# Designing a minibinder against an Orbaceae helix-turn-helix protein

The site on this helix-turn-helix domain-containing protein from Orbaceae posed a problem of mixed chemistry. Leucine, valine and phenylalanine side chains lay among charged groups and exposed backbone, so a binder had to cover greasy surface without stranding polar atoms away from water. All structures and binding outcomes here were computational predictions, and none was measured.

Target sequence, possibly a single domain of the protein: MKQNYSTFAQRLRHIIGNDSLLSFSKKCQLSESAIRKYIRGESEPTLQNLLTIADIGNVSVAWLATGNDPFLSNLTALPIDTKNIVKAIPEIEFNTLLNLKFHENTERLSKEQIITEWAFSRDWLFRCGLTAENLAIVQIPYNNMDPTIKNGDVAIIKLNIDKMTYVLAGVYIILLNNKLLLKRIQYDPVEDGYHLINDNTTFKNHLIKQDSLTTPFQVIAKVEHILTNVF

Starting minibinder, 83 residues: SRFPPLSDREAVLTMLELLLRARRAGSDSEIPDPLRSRARELLPAYSDSEAVARLARRFRRSELGNMHLSTFRKLVEDVDERS

Structure prediction before any mutation:
Amino acid sequence: MKQNYSTFAQRLRHIIGNDSLLSFSKKCQLSESAIRKYIRGESEPTLQNLLTIADIGNVSVAWLATGNDPFLSNLTALPIDTKNIVKAIPEIEFNTLLNLKFHENTERLSKEQIITEWAFSRDWLFRCGLTAENLAIVQIPYNNMDPTIKNGDVAIIKLNIDKMTYVLAGVYIILLNNKLLLKRIQYDPVEDGYHLINDNTTFKNHLIKQDSLTTPFQVIAKVEHILTNVF
Amino acid sequence: SRFPPLSDREAVLTMLELLLRARRAGSDSEIPDPLRSRARELLPAYSDSEAVARLARRFRRSELGNMHLSTFRKLVEDVDERS
């Protein structure tokens, strides 16, 4: 019954597994010192922080708190390692992004919107600096970012970008004048505006200045990774 | 409900799971209606339990997230003594 997981510290060490304390603490938005004290049994978290830890560890908060999971109702309260190994990321049609209006994440997509799912190692996603949340896969239908992104490339994108940061850097899918655009975006503090850059030099770049206090476009997604054919 | 009968311990742990997840999901501090309804169904059924009563009082004051795990564990252990 209470083998290796009879205490909170033991259950937490199991969830961390081969991850480093620094890496795990960043996922939980807790200090490494706090996590270290938890695994040593020197302190215990608030329930709010416990819920965050349980979400990151993909276990029930009840199991993490007590060693028992009320939905299993038996002695198999141990988390299964395979549940924490892969993340299924949905692939959607590119133009589906036009219909997304400040949705929280991709789990609200209907089955009809999902073309297929791609399985990725959760560890690999983490090493790439990605959380498992709000990811989707799209095929890029543009050539304006060639050679960086070719037409037909498959992109891992991060959805639900609620706010533009003051320093916006990267490749984004934006909505401008009811059109989805793929652009490299760089903020210009001198002009107080955004450079919309095409890596393909045959396309014209634009500078879009802020009108008063609002951005002139909506950020739909950030392009995080590209899977491309090597020819 | 469609769940089989639960011990007091299981009911408390289920309520905690539902309430904490509902609180996290409701970004504007509101628990989604289906989960709020489920939590309200559970709270009166266990009002005679001191552990459940303590959770109910903290839930109403929106202080449940600030409870330390050690305090919660003692509440759950008190429920276990009755089952």
């Amino acid at each position: 019954m209470k083998q290796n997981y009879s205490t909170f510290a033991q259950r937490l060490r199991h969830i961390i597994g081969n991850d480093s304390l620094l890496s795990f603490s960043k996922k939980c938005q807790l200090s490494e010192s706090a996590i270290r004290k938890y695994i040593r049994g020197e302190s215990e978290p608030t329930l709010q922080n416990l819920l965050t830890i349980a979400d990151i560890g993909n276990v029930s908060v009840a199991w993490l708190a007590t060693g028992n999971d009320p939905f299993l109702s038996n002695l198999t309260a141990l988390p299964i390692d395979t549940k924490n190994i892969v993340k299924a990321i949905p692939e959607i049609e590119f133009n589906t992004l036009l219909n997304l209006k400040f949705h929280e994440n991709t789990e609200r997509l209907s089955k009809e919107q999902i073309i297929t799912e791609w399985a990725f190692s959760r560890d690999w996603l983490f090493r790439c600096g990605l959380t498992a949340e709000n990811l989707a896969i799209v095929q890029i239908p543009y050539n304006n970012m060639d050679p960086t992104i070719k037409n037909g490339d498959v992109a891992i994108i991060k959805l639900n970008i609620d706010k533009m940061t003051y320093v916006l850097a990267g490749v984004y899918i934006i909505l401008l004048n009811n059109k989805l655009l793929l652009k490299r975006i760089q903020y210009d503090p001198v002009e107080d505006g955004y450079h919309l850059i095409n890596d393909n030099t045959t396309f014209k770049n634009h500078l879009i200045k802020q009108d008063s206090l609002t951005t002139p476009f909506q950020v739909i997604a950030k392009v995080e990774h590209i899977l491309t054919n090597v020819f | 409900s469609r769940f089989p009968p639960l011990s007091d311990r299981e009911a408390v742990l289920t309520m905690l799971e539902l309430l904490l997840r509902a609180r996290r999901a409701g970004s504007d501090s509101e628990i989604p209606d289906p989960l709020r309804s489920r939590a309200r169904e559970l709270l009166p059924a266990y009002s005679d339990s001191e552990a459940v009563a303590r959770l109910a009082r903290r839930f109403r004051r929106s202080e449940l997230g600030n409870m330390h795990l050690s305090t919660f564990r003692k509440l759950v252990e008190d429920v276990d003594e009755r089952s």

In the starting model, the binder's first helix laid Leu13 against target Ala62, Thr66 and Pro70, and Leu20 and Arg24 against target Leu51. Binder Glu17 hydrogen-bonded to the target backbone. Further along the binder, Leu64, Met67 and Phe72 gathered around target Leu47, while Gly65, Met67 and Leu69 made backbone-to-backbone hydrogen bonds across the interface.

Each step applied swaps to the parent, the best binder up to that point.

## Step 1: Glu17Tyr + Leu69Glu

Glu17Tyr + Leu69Glu ranked lower than the parent. Binder Glu17 had hydrogen-bonded to the backbone of target Val61 and Ala62, and binder Leu69 had nestled among target Phe8, Glu44, Pro45, Leu50 and Ala65. The variant could not be placed reliably, so its contacts were unknown. A carboxylate in that largely nonpolar pocket, beside another glutamate, was plausibly costly, although the tyrosine may also have contributed.

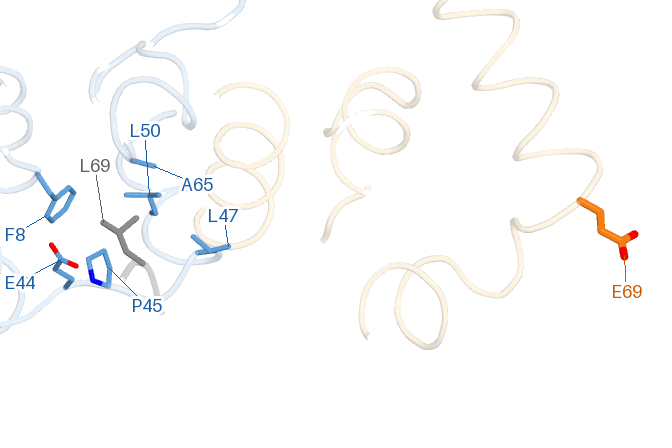
Leu69Glu overlaid on the parent's pose, with the old side chain gray, the new one orange, and target residues including Phe8, Glu44 and Leu50 blue. Throughout, dashed lines are the polar contacts of just the one model drawn; a bond that most other predictions lack is treated as absent in the text.

## Step 2: Leu16Asp + Phe72Met

With Leu16Asp + Phe72Met, predicted affinity decreased. Binder Phe72 had rested on target Leu47, which binder Leu16 only grazed. No dependable pose emerged, but putting a charge near this leucine and trading a rigid ring for a flexible chain could each have spoiled its hydrophobic cover.

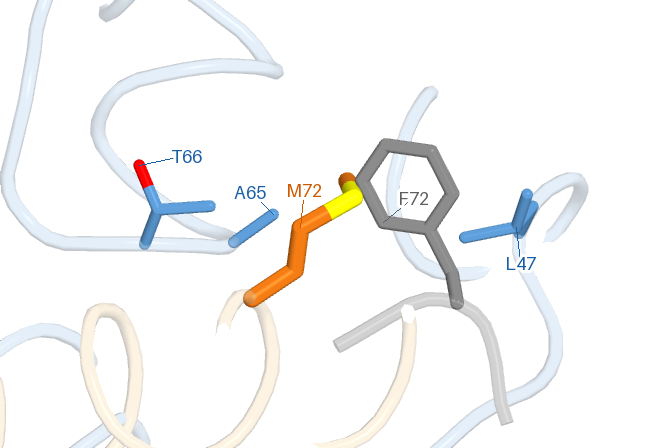
Phe72Met on the parent's pose, with target Leu47, Ala65 and Thr66.

## Step 3: Arg9Ser + Phe72Leu

Arg9Ser + Phe72Leu weakened the modelled interaction. Binder Arg9 had made only glancing contact with target Thr66 and Asn68, and the variant's placement was uncertain. Leucine kept binder position 72 hydrophobic, so the result hinted that target Leu47 preferred the broader ring, though neither replacement of that ring was tested alone.

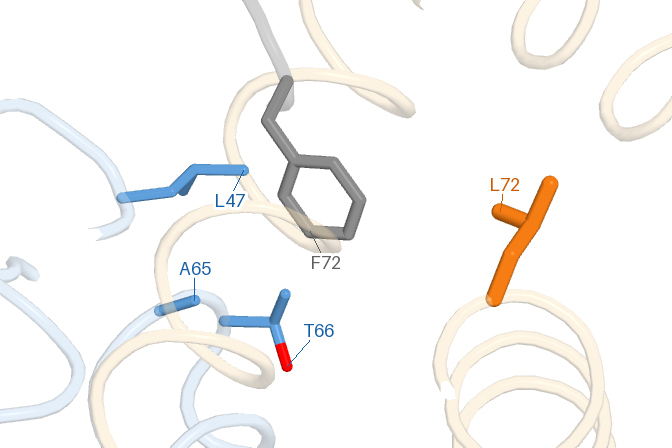
Phe72Leu on the parent's pose, beside target Leu47, Ala65 and Thr66.

## Step 4: Leu16Tyr + Met67Trp

Leu16Tyr + Met67Trp was expected to reduce affinity. Binder Met67 had held target Leu47 through both side-chain packing and a backbone hydrogen bond, with binder Leu16 at the fringe. Bulky aromatics may have crowded this spot, but there was no trustworthy pose to confirm it.

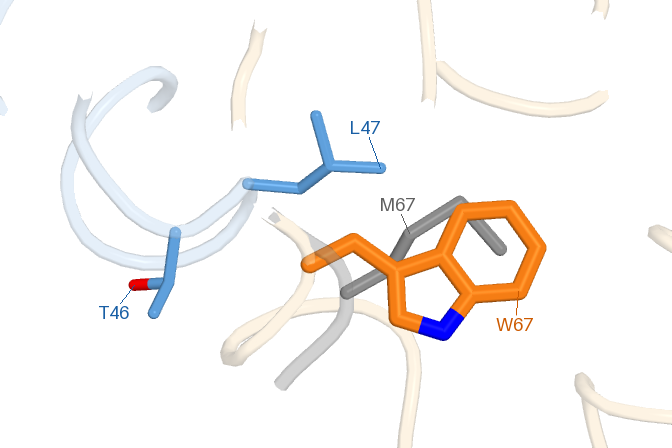
Met67Trp on the parent's pose, with target Thr46 and Leu47.

## Step 5: Leu69Phe + Arg73Asn

Predicted affinity fell with Leu69Phe + Arg73Asn. Binder Arg73 had formed a salt bridge with target Glu44, which a short, neutral asparagine could not reproduce. Phenylalanine may also have fitted poorly in the pocket that held binder Leu69. The binding geometry was unresolved, and either swap could have been responsible.

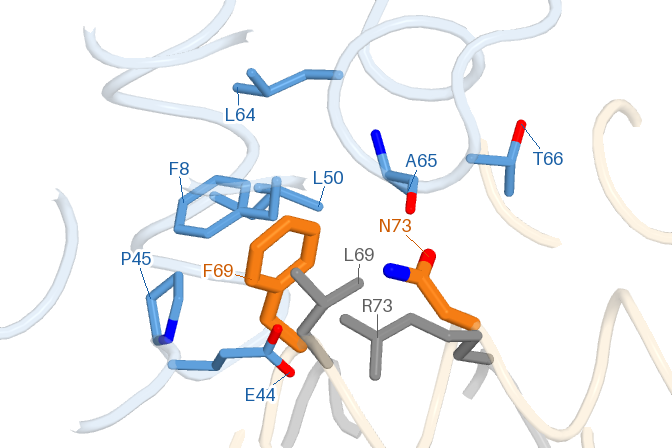
Leu69Phe + Arg73Asn on the parent's pose, near target Phe8, Glu44, Pro45 and Leu50.

## Step 6: Phe3Tyr + Met67Ser

The Phe3Tyr + Met67Ser variant ranked below the parent. Binder Phe3 had no lasting contact, whereas binder Met67 had leaned on target Leu47. Serine could still offer a backbone hydrogen bond but little nonpolar surface. Lost packing was therefore the likelier cause, although the variant gave no reliable pose.

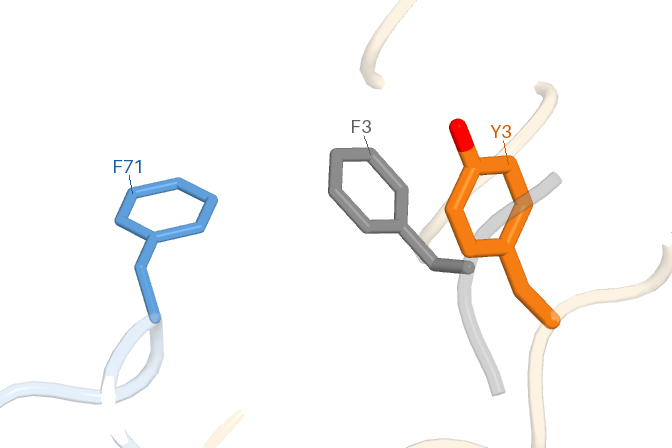
Phe3Tyr on the parent's pose, with target Phe71.

## Step 7: Arg21Asn + Gly65Val + Asn66His + His68Phe

The modelled interaction got weaker with Arg21Asn + Gly65Val + Asn66His + His68Phe. Binder Gly65 had bonded backbone to backbone with target Leu47 and Gln48. Binder Asn66 and His68 had merely brushed the target, and Arg21 had no steady partner there. A branched valine might have obstructed the close approach that glycine allowed, but with several swaps and no credible pose this remained a guess.

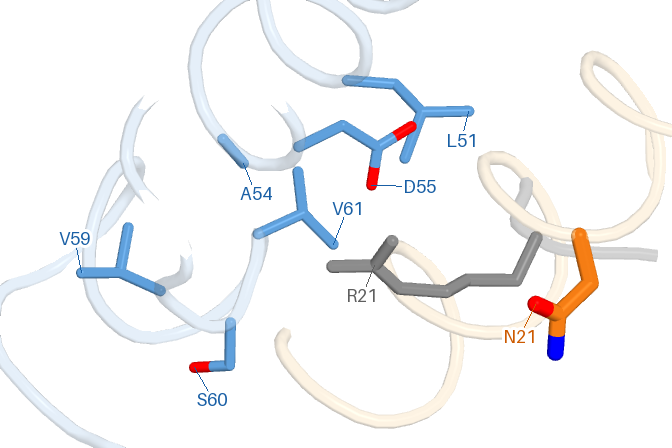
Arg21Asn on the parent's pose, near target Leu51, Ala54 and Asp55.

## Step 8: Glu17His + Ala25Pro

Glu17His + Ala25Pro left predicted affinity about level, and the starting design remained the parent. Binder His17 still touched target Val61 but lacked the glutamate's backbone hydrogen bonds and its contact with target Ser60. Binder position 25 stayed out of the interface. The pose shifted and binder Leu69 gained packing against target Leu47, which may have offset the losses.

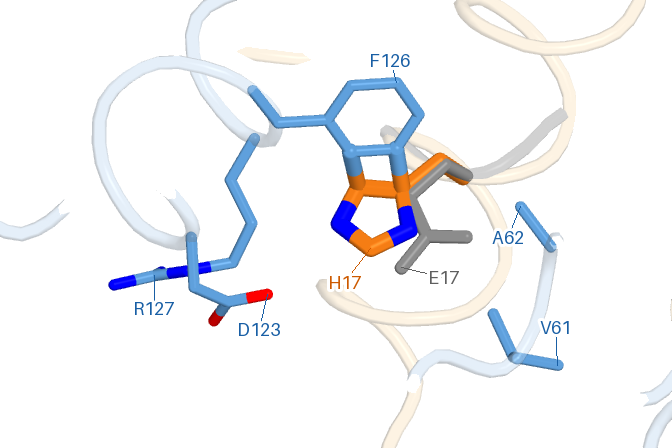
Glu17His with the parent overlaid on the new pose, showing target Val61, Ala62, Asp123, Phe126 and Arg127.

## Step 9: Arg9Glu + Glu10Tyr + Leu69Val + Ser70Gly

Arg9Glu + Glu10Tyr + Leu69Val + Ser70Gly ranked lower. Binder Arg9 and Glu10 had been peripheral, while Leu69 had filled its pocket and Ser70 had made a backbone hydrogen bond with target Glu44. The new contacts could not be assigned. Valine may have underfilled the pocket, and glycine may have loosened the binder's fifth helix.

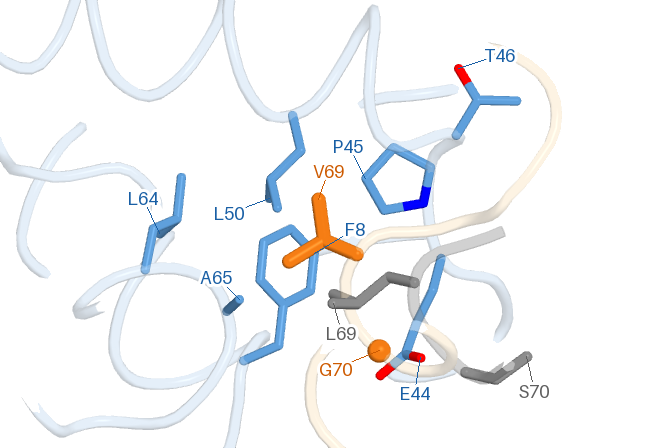
Leu69Val + Ser70Gly on the parent's pose, near target Phe8, Glu44, Pro45 and Leu50.

## Step 10: Phe3Tyr + Thr14Ile + Ile31Arg + His68Lys

With Phe3Tyr + Thr14Ile + Ile31Arg + His68Lys, predicted affinity increased greatly, and this variant became the parent. In a shifted pose, binder Tyr3 reached target Leu78, and binder Ile14 covered target Pro70 as well as the Phe71 that threonine had touched. Binder Arg31 just reached target Asp55, while binder Lys68 remained as marginal as the histidine.

Elsewhere, binder Leu20, Leu35 and Ala39 gained packing against target Leu47, Ser60 and Phe71, respectively. Replacing threonine's hydroxyl with hydrocarbon plausibly suited the proline and phenylalanine rings, but no single swap could be credited.

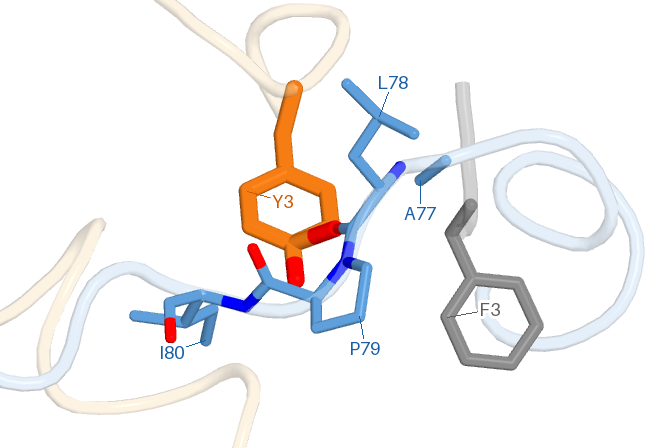
Phe3Tyr with the parent overlaid on the new pose, beside target Ala77, Leu78, Pro79 and Ile80.

## Step 11: Pro4Arg + Glu10Asp

Pro4Arg + Glu10Asp strengthened the modelled interaction, and both swaps were carried forward. Binder position 4 traded a faint contact with target Asn74 for one with Leu78, and binder Asp10 lay against target Pro70 as the glutamate had. These local changes explained little. Farther away, binder Pro44 gained a backbone hydrogen bond to target Arg122, and binder Ala53 met target Gly129 and Leu130.

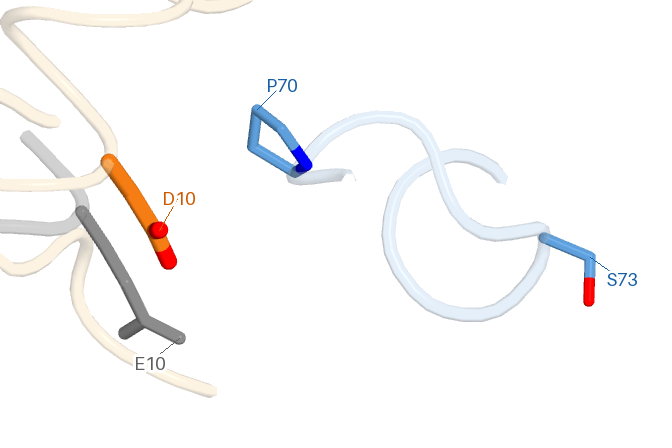
Glu10Asp beside target Pro70 and Ser73.

## Step 12: Asp10Ala + Glu17Ala + Arg21Phe + Leu43Ala

Asp10Ala + Glu17Ala + Arg21Phe + Leu43Ala ranked far lower and was dropped. The binder adopted a different pose in which none of the new alanines held a steady contact. Binder position 10 left target Pro70, and position 17 lost both its packing and its hydrogen bonds to target Val61 and Ala62. Binder Phe21 lay on target Gln48 and Leu51 but could not replace the arginine's salt bridge to target Asp55. Removing these polar links together probably cost the first helix its alignment.

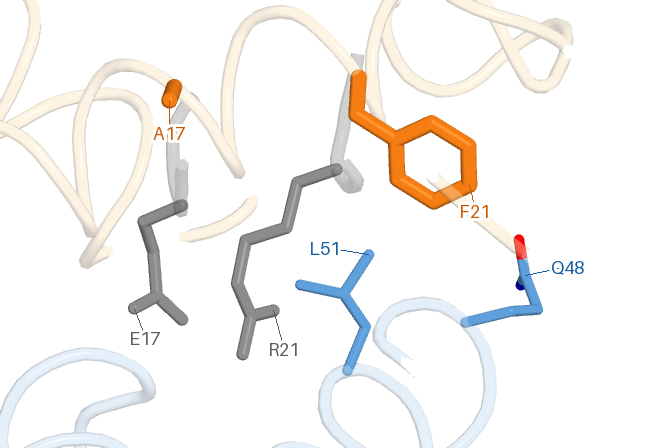
Arg21Phe + Glu17Ala with the parent overlaid on the new pose, showing target Gln48 and Leu51.

## Step 13: Tyr3Ile + Pro44Leu + Ser47His + Asn66Gln

Tyr3Ile + Pro44Leu + Ser47His + Asn66Gln was expected to reduce affinity, so the parent stood. Binder position 3 lost its packing, by then against target Pro79, and binder position 44 lost its bond to target Arg122. Binder His47 found no steady partner, although Gln66 hydrogen-bonded to target Gln48.

The pose shifted, bringing binder Leu18 onto target Ile80 but parting binder Met15 from target Phe126 and binder Glu17 from target Ala62. The new contacts apparently did not repay the losses.

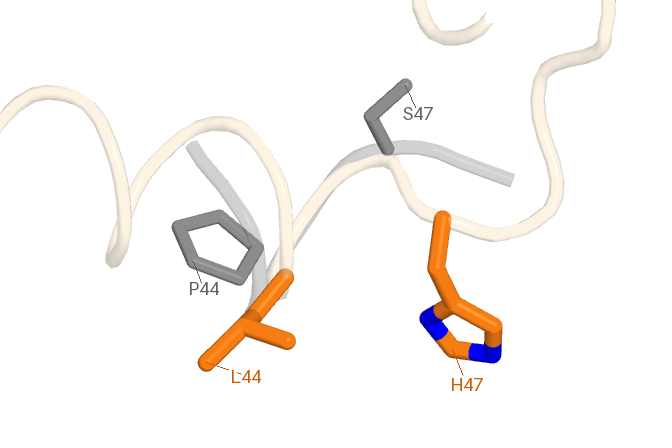
Pro44Leu + Ser47His with the parent overlaid on the new pose and no target residue near enough to show.

## Step 14: Leu18Phe + Leu55Ile

Leu18Phe + Leu55Ile was expected to enhance affinity and became the parent. Neither leucine had made steady contact with the target. Binder Phe18 now met target Phe126, plausibly a favorable pairing of aromatic rings, while binder Ile55 remained off the interface, where an indirect effect was possible.

Binder Arg31 also gained a salt bridge to target Asp55, and binder Leu20 and Phe72 added packing. Losses included binder Pro44's bond to target Arg122 and binder Glu50's salt bridge to target Lys158.

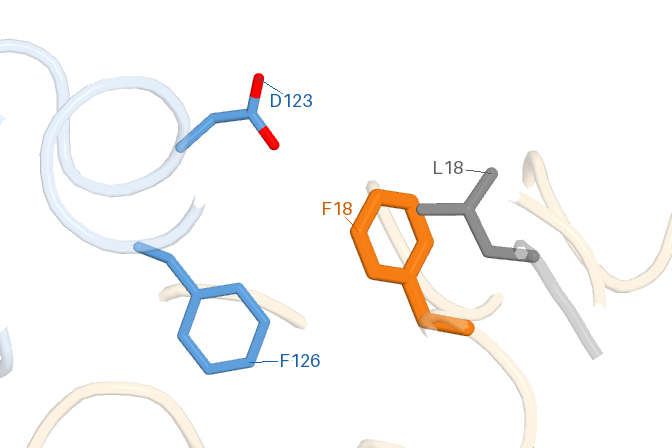
Leu18Phe beside target Asp123 and Phe126.

## Step 15: Asp10Asn + Leu13Ile + Ala53Leu + Leu64Asn

Predicted affinity decreased sharply with Asp10Asn + Leu13Ile + Ala53Leu + Leu64Asn, and the parent was kept. Binder Asn64 gave up the leucine's contact with target Leu47. Binder Asn10 stayed on target Pro70 but lost the aspartate's hydrogen bond to target Asn74. Binder Ile13 added contact with target Thr66, and binder Leu53 had no stable partner.

As the pose shifted, binder Arg24 gained hydrogen bonds, but binder Glu17 lost its bond to target Val61. A polar amide in the hydrophobic cover of target Leu47 was a plausible cause, though not an isolated one.

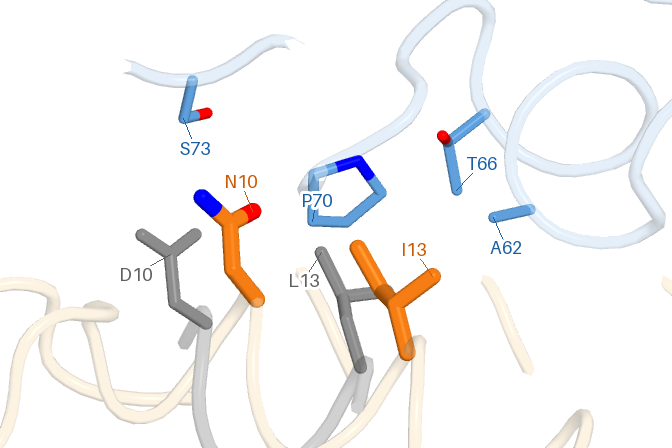
Leu13Ile + Asp10Asn with the parent overlaid on the new pose, near target Ala62, Thr66, Pro70 and Ser73.

## The resulting design

The best design came from step 14 and carried Phe3Tyr + Pro4Arg + Glu10Asp + Thr14Ile + Leu18Phe + Ile31Arg + Leu55Ile + His68Lys. It ranked far above the start, and its interface was predicted with confidence.

Final sequence: SRYRPLSDRDAVLIMLEFLLRARRAGSDSERPDPLRSRARELLPAYSDSEAVARIARRFRRSELGNMKLSTFRKLVEDVDERS

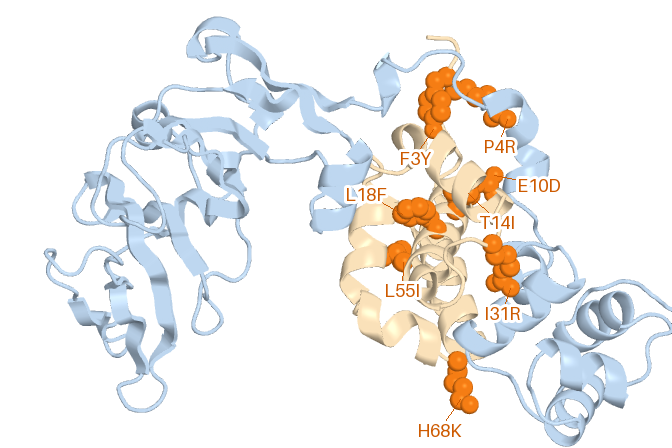
The whole final complex, with the target pale blue, the binder pale orange, and side chains that differ from the start as orange spheres.

## What the predictions favored

The predictions favored broad hydrophobic cover. Binder Leu20, Leu64, Met67 and Phe72 surrounded target Leu47, and binder Leu69 occupied the pocket by target Phe8. Nonpolar binder residues Leu13, Ile14, Leu35 and Ala39 covered the patch around target Pro70 and Phe71, while binder Met15, Phe18, Leu19 and Leu43 met target Phe126.

Favored models also paired the nearby polar groups. The backbone of binder Gly65, Met67 and Leu69 bonded to that of target Pro45, Leu47 and Gln48. Acidic side chains at binder positions 10 and 17 engaged target Asn74 and the backbone of target Val61 and Ala62, respectively, although histidine at 17 was tolerated in one early variant. Binder arginines at 21, 24 and 31 matched target Asp55, binder Arg73 matched target Glu44, and binder Asp48 matched target Arg122.

Because swaps always came in groups, the warnings were tentative. The predictions argued against polar or oversized replacements around target Leu47, against charging or resizing binder Leu69, against replacing binder Gly65 or Phe72, and against stripping several polar links from the binder's first helix at once.